The target is an SIS domain-containing protein from Oscillospiraceae.

Target sequence: MLKPGTEAIVNRYCENEPAIAAIHKSLTQAVVVLVETFQRGGKLLVCGNGGSCADADHIVGELVKAFRIERPLDSSFAASLERLGADGKLLAQKLQGGLPAINLGSHTALMTAMDNDVGSEYVFAQQVAAYGQAEDVFLGISTSGNSRNVLLAGKTAKAKGLKTLALTGRTGGEMAEEFDLILCAGAGCTEDVQDLHSKLYHAVCAAVEYELWGD

Starting nanobody, numbered sequentially along its chain: QVQLVESGGGLVQAGGSLRLSCAASGATYYIFTMTWFRQAPGKEREFVAAVNWSNGRTTYLPSVKGRFTISRDNAKNTVYLQMSSLKPEDTAVYYCGGAGKFNATSEEEIDYWGQGTQVTVSS

Here is the predicted structure of the unmutated complex.
């Protein structure tokens, strides 16, 4: 079972926003999927276009280091750092418990090479093919749910045995049929969908952090 | 702790219809796939149908495809199996199962079981 504090975080976001409350169970399921993924040593691969690429970067920043609460390093890792001497002791003091997440939209040179050599719609799929492992999870972000490069990456993830999650708009588009778990943000325009996406991934990241480091 | 409770079983004539229900309670956010299995006397438990809780994607045992429909009601945490064109060979105890995996179709992948409900199809 999730910790009471983890459930309380999800409930708080639902109480503040009816569109999020409507998908309360799916939001909680996304937390469970990510917690289990990180506990088994897997990572998150995330992508989106435009503002959804910015959202992917934001998610990475909320997972890779502390977001809402302190994340002490694993004691074994901290001890290994301290054995390195003065710099190692500083690293053990300054570094925070991190959860591995990669924005597939962050590799400019790779993106231009893929666009030139293969085609722009394969940029995210190629990285899933290279980085993805069965214990990992793929998150596609698309306000329409129909972004071709995100859909192709999701299909690639499925073929490699990754679990697939989606942040989409009201209808979910094509992604609703293809991805394992769908978070449909019920809003009428791209801007409002993106605002809801921010609340959803803040809720997920805070809840995942709390489950792993919270009381 | 997840609890699954089946209902709707009974006696029905060949060619008839029956609807099974499975109500889930407790920490249901651990269930990604809801399933129906069945076990005839002297036989192993057999996969019948599955539904992905989130996207509604379904999978069926070939011999029941077109006759049985699995569906879900997320608001009620309930899964249904609508059975039509029933045959004597459909006679079995039907079990609801919940899995913490997507696309679960084997007995080994099921984490939570109901107690079962008897379906008897007379000729």
């Amino acid at each position: 079972m999730l910790k009471p504090g983890t459930e309380a975080i999800v409930n708080r976001y639902c109480e503040n926003e009816p569109a999020i409350a409507a998908i309360h169970k799916s939001l909680t399921q996304a937390v469970v999927v990510l917690v289990e993924t990180f506990q088994r040593g897997g990572k998150l691969l995330v992508c989106g276009n435009g503002g959804s690429c910015a959202d992917a970067d934001h998610i990475v920043g909320e997972l890779v280091k502390a977001f809402r609460i302190e994340r002490p390093l694993d004691s074994s890792f901290a001890a290994s750092l301290e054995r390195l001497g003065a710099d190692g002791k500083l690293l053990a003091q300054k570094l925070q418990g991190g959860l591995p997440a990669i924005n597939l939209g962050s590799h400019t040179a790779l993106m231009t090479a893929m666009d030139n050599d293969v085609g722009s719609e394969y940029v995210f799929a190629q990285q899933v093919a290279a980085y993805g492992q069965a214990e990992d999870v793929f998150l596609g972000i698309s306000t329409s749910g129909n972004s071709r490069n995100v859909l192709l990456a999701g299909k690639t993830a499925k073929a490699k045995g990754l679990k697939t999650l989606a942040l989409t708009g009201r209808t979910g588009g094509e992604m609703a049929e293809e991805f394992d778990l769908i978070l449909c943000a019920g809003a009428g325009c791209t801007e409002d969908v993106q605002d809801l996406h921010s609340k959803l991934y803040h809720a997920v990241c805070a809840a995942v952090e709390y489950e792993l480091w919270g009381d | 702790q997840v609890q699954l409770v089946e209902s709707g079983g009974g006696l029905v004539q060949a060619g008839g219809s029956l609807r099974l229900s499975c109500a889930a309670s407790g920490a249901t956010y651990y269930i990604f796939t809801m399933t129906w299995f069945r076990q005839a006397p002297g036989k192993e438990r057999e996969f019948v149908a599955a539904v992905n809780w989130s996207n509604g994607r379904t999978t069926y045992l070939p011999s029941v495809k077109g006759r049985f429909t699995i569906s879900r009601d997320n608001a009620k945490n309930t899964v249904y199996l609508q059975m039509s064109s029933l045959k004597p060979e459909d006679t079995a105890v039907y079990y609801c199962g919940g899995a913490g995996k997507f696309n679960a179709t084997s007995e080994e992948e099921i984490d939570y079981w109901g107690q079962g409900t008897q379906v008897t199809v007379s000729s």

Nothing here was measured experimentally; all structures and binding effects are computational predictions.

## Candidate 1: Y29K, Y30D, N55Q

In the binder's CDR1, Y29K replaced a tyrosine that lay against target L2, E7, T28 and V32 and hydrogen-bonded to E7. Y30D replaced one that touched target M1 and V32 and bonded to the backbone of M1 and L2. In CDR2, N55Q lengthened a residue hydrogen-bonded to the target's F179 backbone.

Computed binding fell sharply, and the starting design remained the baseline. No reliable complex emerged. Losing both rings may have stripped away important packing, but the three effects could not be separated.

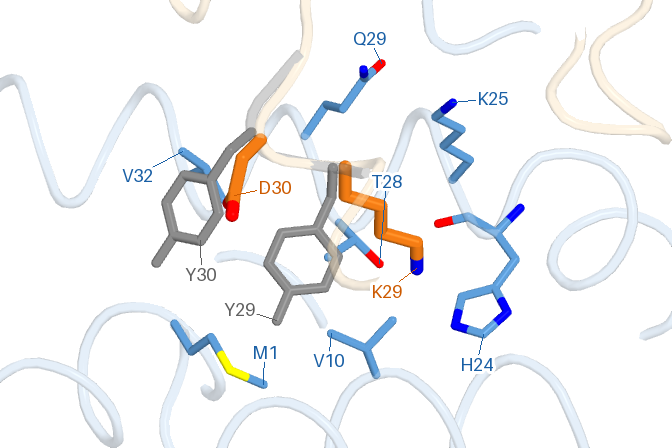
Y29K and Y30D overlaid on the baseline pose near target M1, T28, Q29 and V32, with old side chains gray, new ones orange and target residues blue. Dashes in these pictures mark polar contacts in a single prediction; a bond that most other predictions lack is treated as absent in the text.

## Candidate 2: W53S

W53S put serine in place of a CDR2 tryptophan resting on target K25. The candidate ranked about level with the baseline and was not kept. The serine hydrogen-bonded to target Q29, and binder R57 gained a bond to the target's E177 backbone, perhaps offsetting the lost packing.

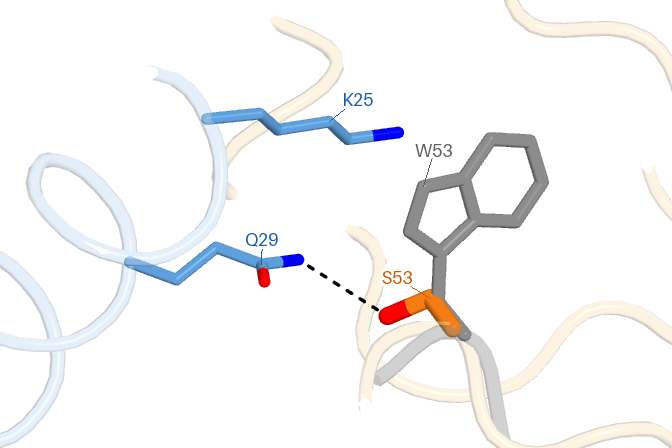
W53S beside target K25 and Q29.

## Candidate 3: Y29D, I31R, S54G

Y29D removed the tyrosine bonded to target E7, while I31R changed a CDR1 residue whose backbone bonded to target Q29. S54G removed a CDR2 side chain that touched target L181, at a position hydrogen-bonded to the I182 backbone. The calculation strongly disfavored the combination and could not place it reliably. Aspartate near target E7 may have introduced repulsion, among other possible causes.

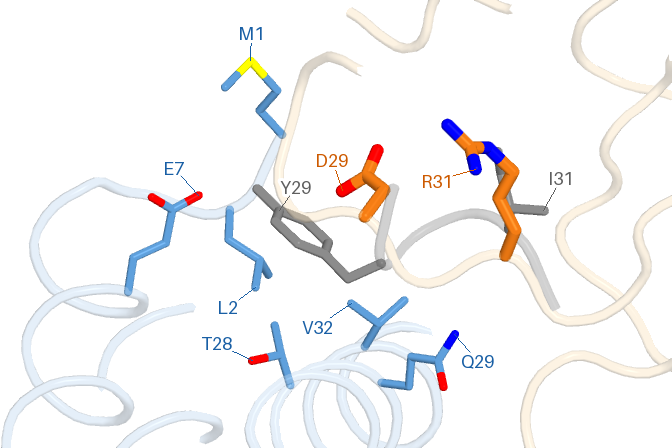
Y29D and I31R overlaid on the baseline pose near target L2, E7, T28 and Q29.

## Candidate 4: F102W

F102W enlarged a CDR3 ring nestled among target V33, K163, D180 and L181. The predicted loss was large, with no dependable binding geometry. Since tryptophan is also aromatic, the site probably selects for size and shape.

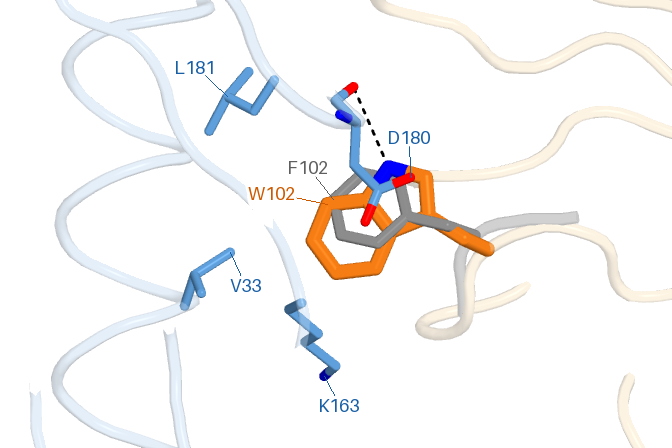
F102W among target V33, K163, D180 and L181.

## Candidate 5: T28F, Y29M, F32P

Within CDR1, T28F changed a residue that only grazed target K25 and Q29, Y29M removed the ring beside target L2 and E7, and F32P removed another lying on target Q29, V32 and V33. This candidate ranked far lower, and its placement was uncertain. Lost aromatic packing or a loop distorted by proline could each have contributed.

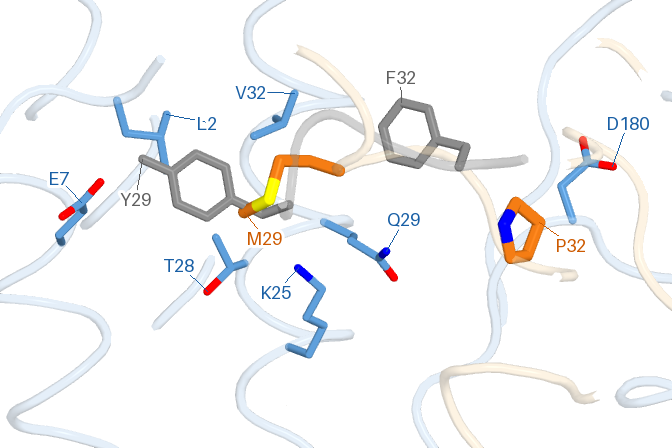
Y29M and F32P near target L2, E7, Q29 and V32.

## Candidate 6: W53S, N55T, I110V

W53S again removed the ring on target K25, and N55T replaced the asparagine bonded to the target's F179 backbone. I110V shortened a CDR3 residue with no lasting target contact. Computed binding went up, and all three replacements entered the baseline.

Binder S53 hydrogen-bonded to target Q29, binder T55 settled against target I182, and V110 still made no steady contact. Binder R57 no longer lay near the like-charged target K158; it leaned on target E177 and bonded to the backbone of A176 and E177. A better-seated CDR2 may explain the gain. W53S alone had been neutral, but neither of its companions was isolated.

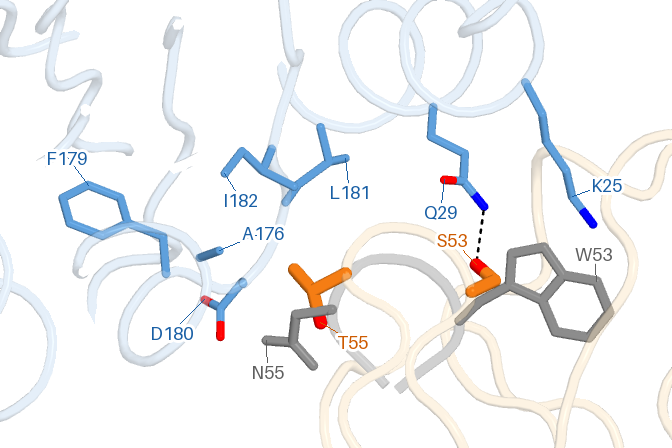
N55T and W53S near target K25, Q29, F179 and I182.

## Candidate 7: F32L

F32L exchanged the CDR1 ring on target Q29, V32 and V33 for a smaller hydrophobic group. The result was expected to be a weaker binder and was set aside. Leucine retained only the Q29 contact, suggesting that the ring's reach toward the valines mattered.

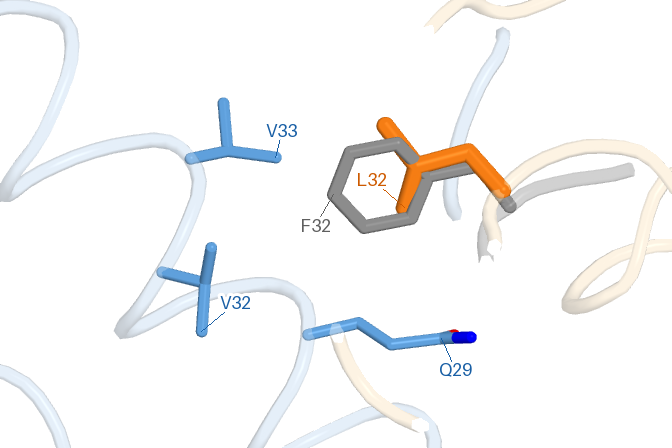
F32L against target Q29, V32 and V33.

## Candidate 8: T55V

T55V swapped a hydroxyl for a methyl group on the CDR2 residue touching target I182. The candidate ranked lower. Valine touched both A176 and I182, but binder R57 stopped resting on target E177. Threonine's polarity may have helped position the loop in a way that extra hydrophobic contact could not.

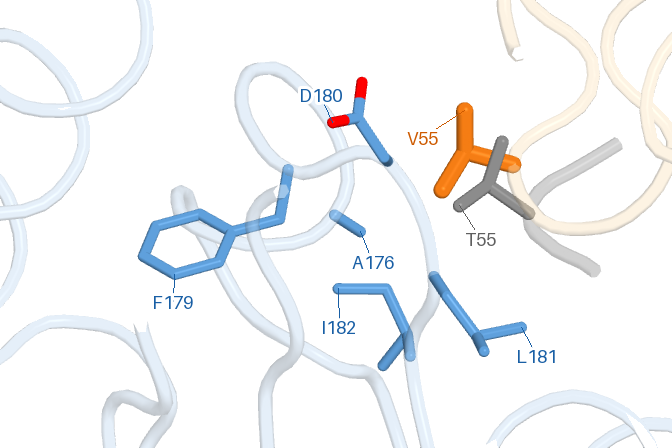
T55V near target A176, F179 and I182.

## Candidate 9: Y29K, F32L, F102Y

Y29K removed the tyrosine bonded to target E7 and the L2 backbone, F32L removed the ring on target Q29, V32 and V33, and F102Y added a hydroxyl to the ring beside target K163 and L181. Computed binding dropped steeply, leaving no trustworthy complex. F32L had already been unfavorable alone, and the other replacements probably added to its cost.

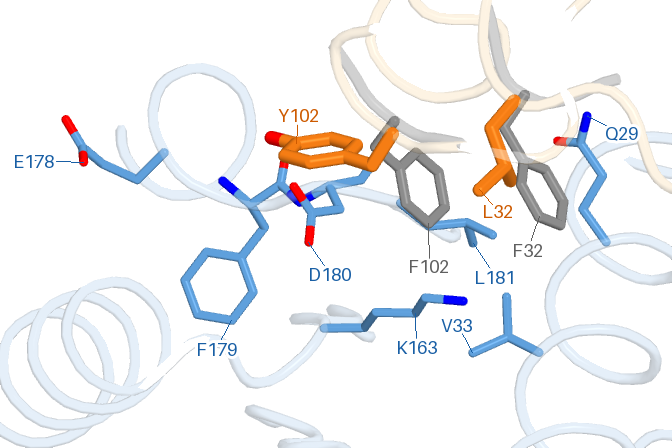
F102Y and F32L overlaid on the baseline pose near target Q29, V33, K163 and L181.

## Candidate 10: G100R

G100R added a long, positive side chain at a CDR3 position that had no persistent target contact. The calculation favored it, and it became the baseline. The arginine formed a salt bridge with target E36, which likely drove the gain. Binder Y29 lost its packing against target E7 but kept the hydrogen bond.

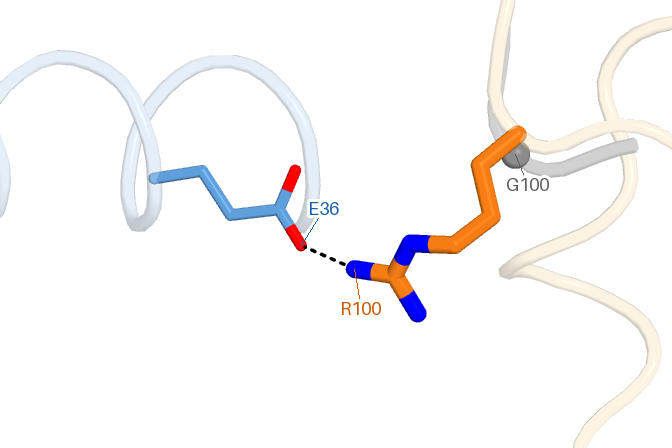
G100R beside target E36.

## Candidate 11: F102R

F102R placed a charged chain where the CDR3 ring met target V33, K163, D180 and L181. A large predicted loss followed, without a reliable pose. Arginine might have paired with D180, but it probably fitted the nonpolar surfaces of V33 and L181 poorly.

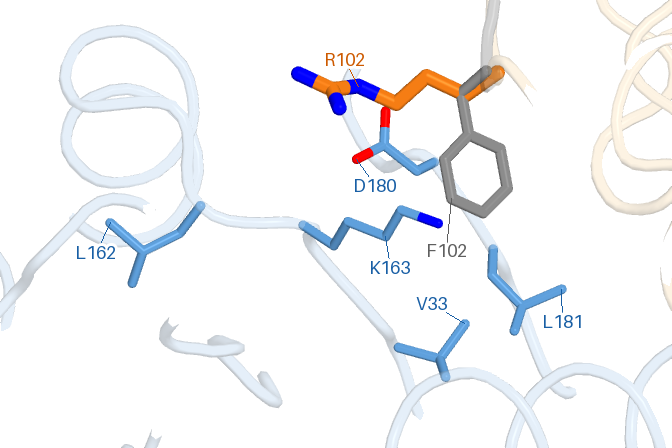
F102R among target V33, K163, D180 and L181.

## Candidate 12: T28R, Y29N, S54A

T28R changed the residue skimming target K25 and Q29, and Y29N removed the ring on target L2, T28 and V32. S54A took the hydroxyl from a serine bonded to target S26 and the I182 backbone. The set was heavily disfavored, and its contacts could not be established. Lost packing and hydrogen bonds were plausible causes.

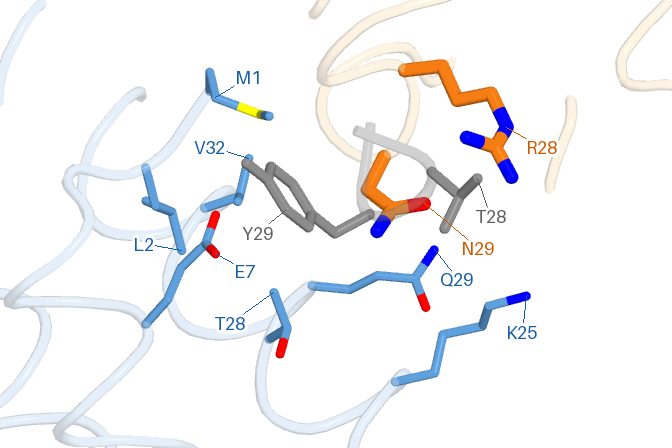
Y29N and T28R near target L2, E7, K25 and Q29.

## Candidate 13: I31M, F32L, S54W

I31M altered the residue whose backbone bonded to target Q29, F32L removed the ring on target Q29 and V33, and S54W enlarged the serine beside target S26, L181 and I182. The candidate ranked far below the baseline, with no credible docking arrangement. Tryptophan may have crowded the serine's site, compounding the cost of F32L.

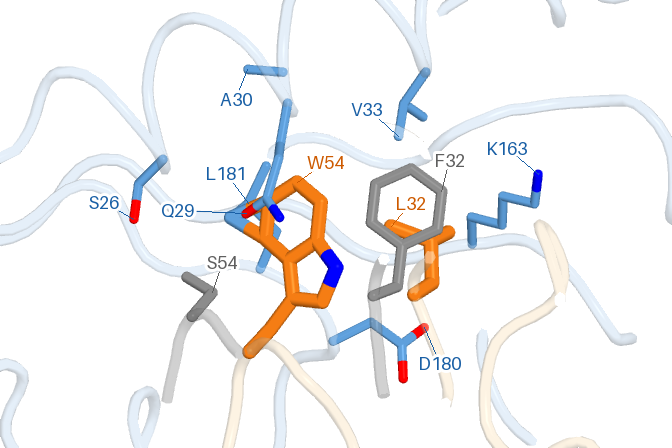
S54W and F32L near target S26, Q29, V33 and L181.

## Candidate 14: Y29Q

Y29Q replaced the CDR1 tyrosine that covered target L2, T28 and V32 and bonded to E7 and the L2 backbone. Computed binding went down. Glutamine kept the T28 and V32 contacts but neither hydrogen bond, although binder Y30 gained one to the target's L2 backbone. Tyrosine apparently combined packing and polar reach better.

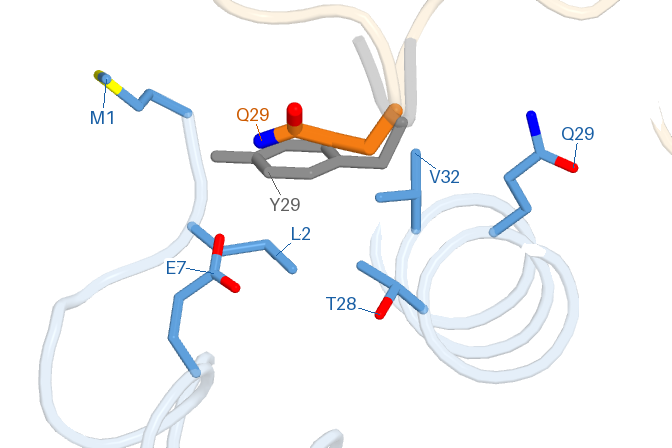
Y29Q near target L2, E7, T28 and V32.

## Candidate 15: N103D

N103D put a negative charge on a CDR3 residue that only brushed target D180. It brought a predicted gain and was carried forward. The aspartate sat near the similarly charged D180, which would ordinarily be unfavorable, so the contacts did not explain the result.

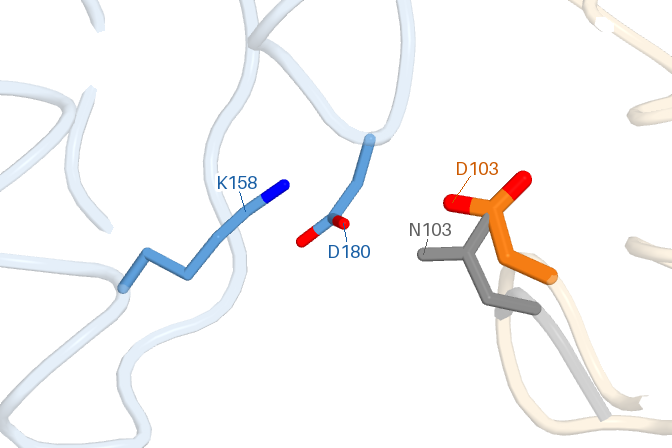
N103D near target K158 and D180.

## Candidate 16: S53R

S53R replaced the CDR2 serine hydrogen-bonded to target Q29. This was expected to be a much weaker binder, and the baseline stood. Arginine made only glancing contact with Q29, and binder framework residues N74 and N77 lost their contacts with target K25. Because bulky tryptophan had been tolerated here, repulsion from K25 seemed a likelier cause than size alone.

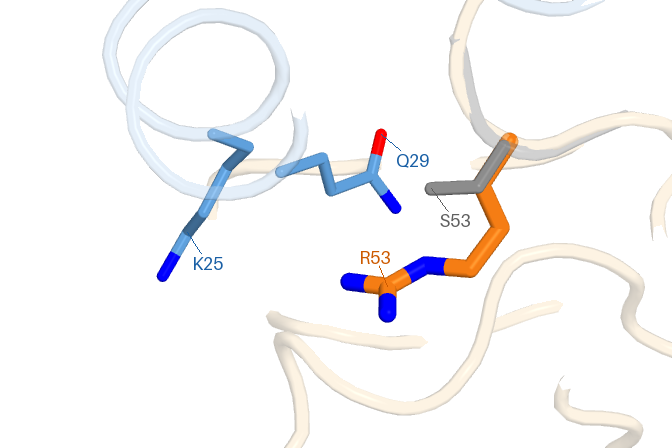
S53R beside target K25 and Q29.

## The design and its interface

The best design carried W53S, N55T, G100R, N103D and I110V. It ranked far above the start, with a confidently predicted interface.

Final sequence: QVQLVESGGGLVQAGGSLRLSCAASGATYYIFTMTWFRQAPGKEREFVAAVNSSTGRTTYLPSVKGRFTISRDNAKNTVYLQMSSLKPEDTAVYYCGGARKFDATSEEEVDYWGQGTQVTVSS

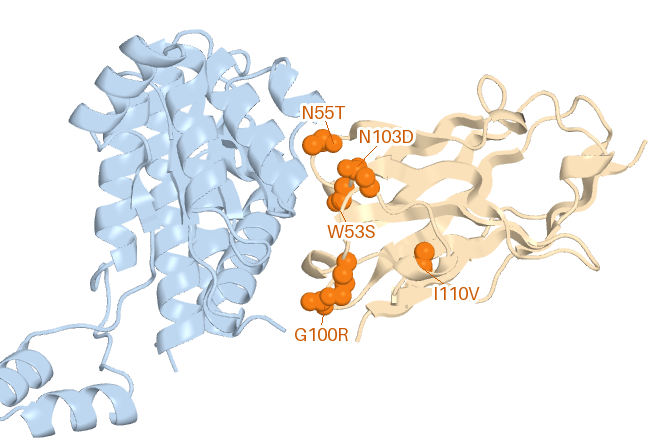
The whole final complex, with the target pale blue, the binder pale orange and side chains that differ from the start as orange spheres.

The predictions favor aromatic residues at binder positions 29, 30 and 32, covering the target's N-terminus and the helix around Q29, and phenylalanine at 102 against target V33 and L181. Single replacements supported binder Y29, F32 and F102, whereas Y30 was changed only in combination.

In CDR2, they favor small polar residues: serine at 53 (though tryptophan ranked similarly), threonine at 55 and, less directly, serine at 54. Binder N52 and R57 add hydrogen bonds to the target backbone. In CDR3, they favor arginine at 100 to pair with target E36 and, for unclear reasons, aspartate at 103.

The calculations argue against giving up the CDR1 rings, placing tryptophan or arginine at 102, using valine at 55, or putting arginine at 53 near target K25.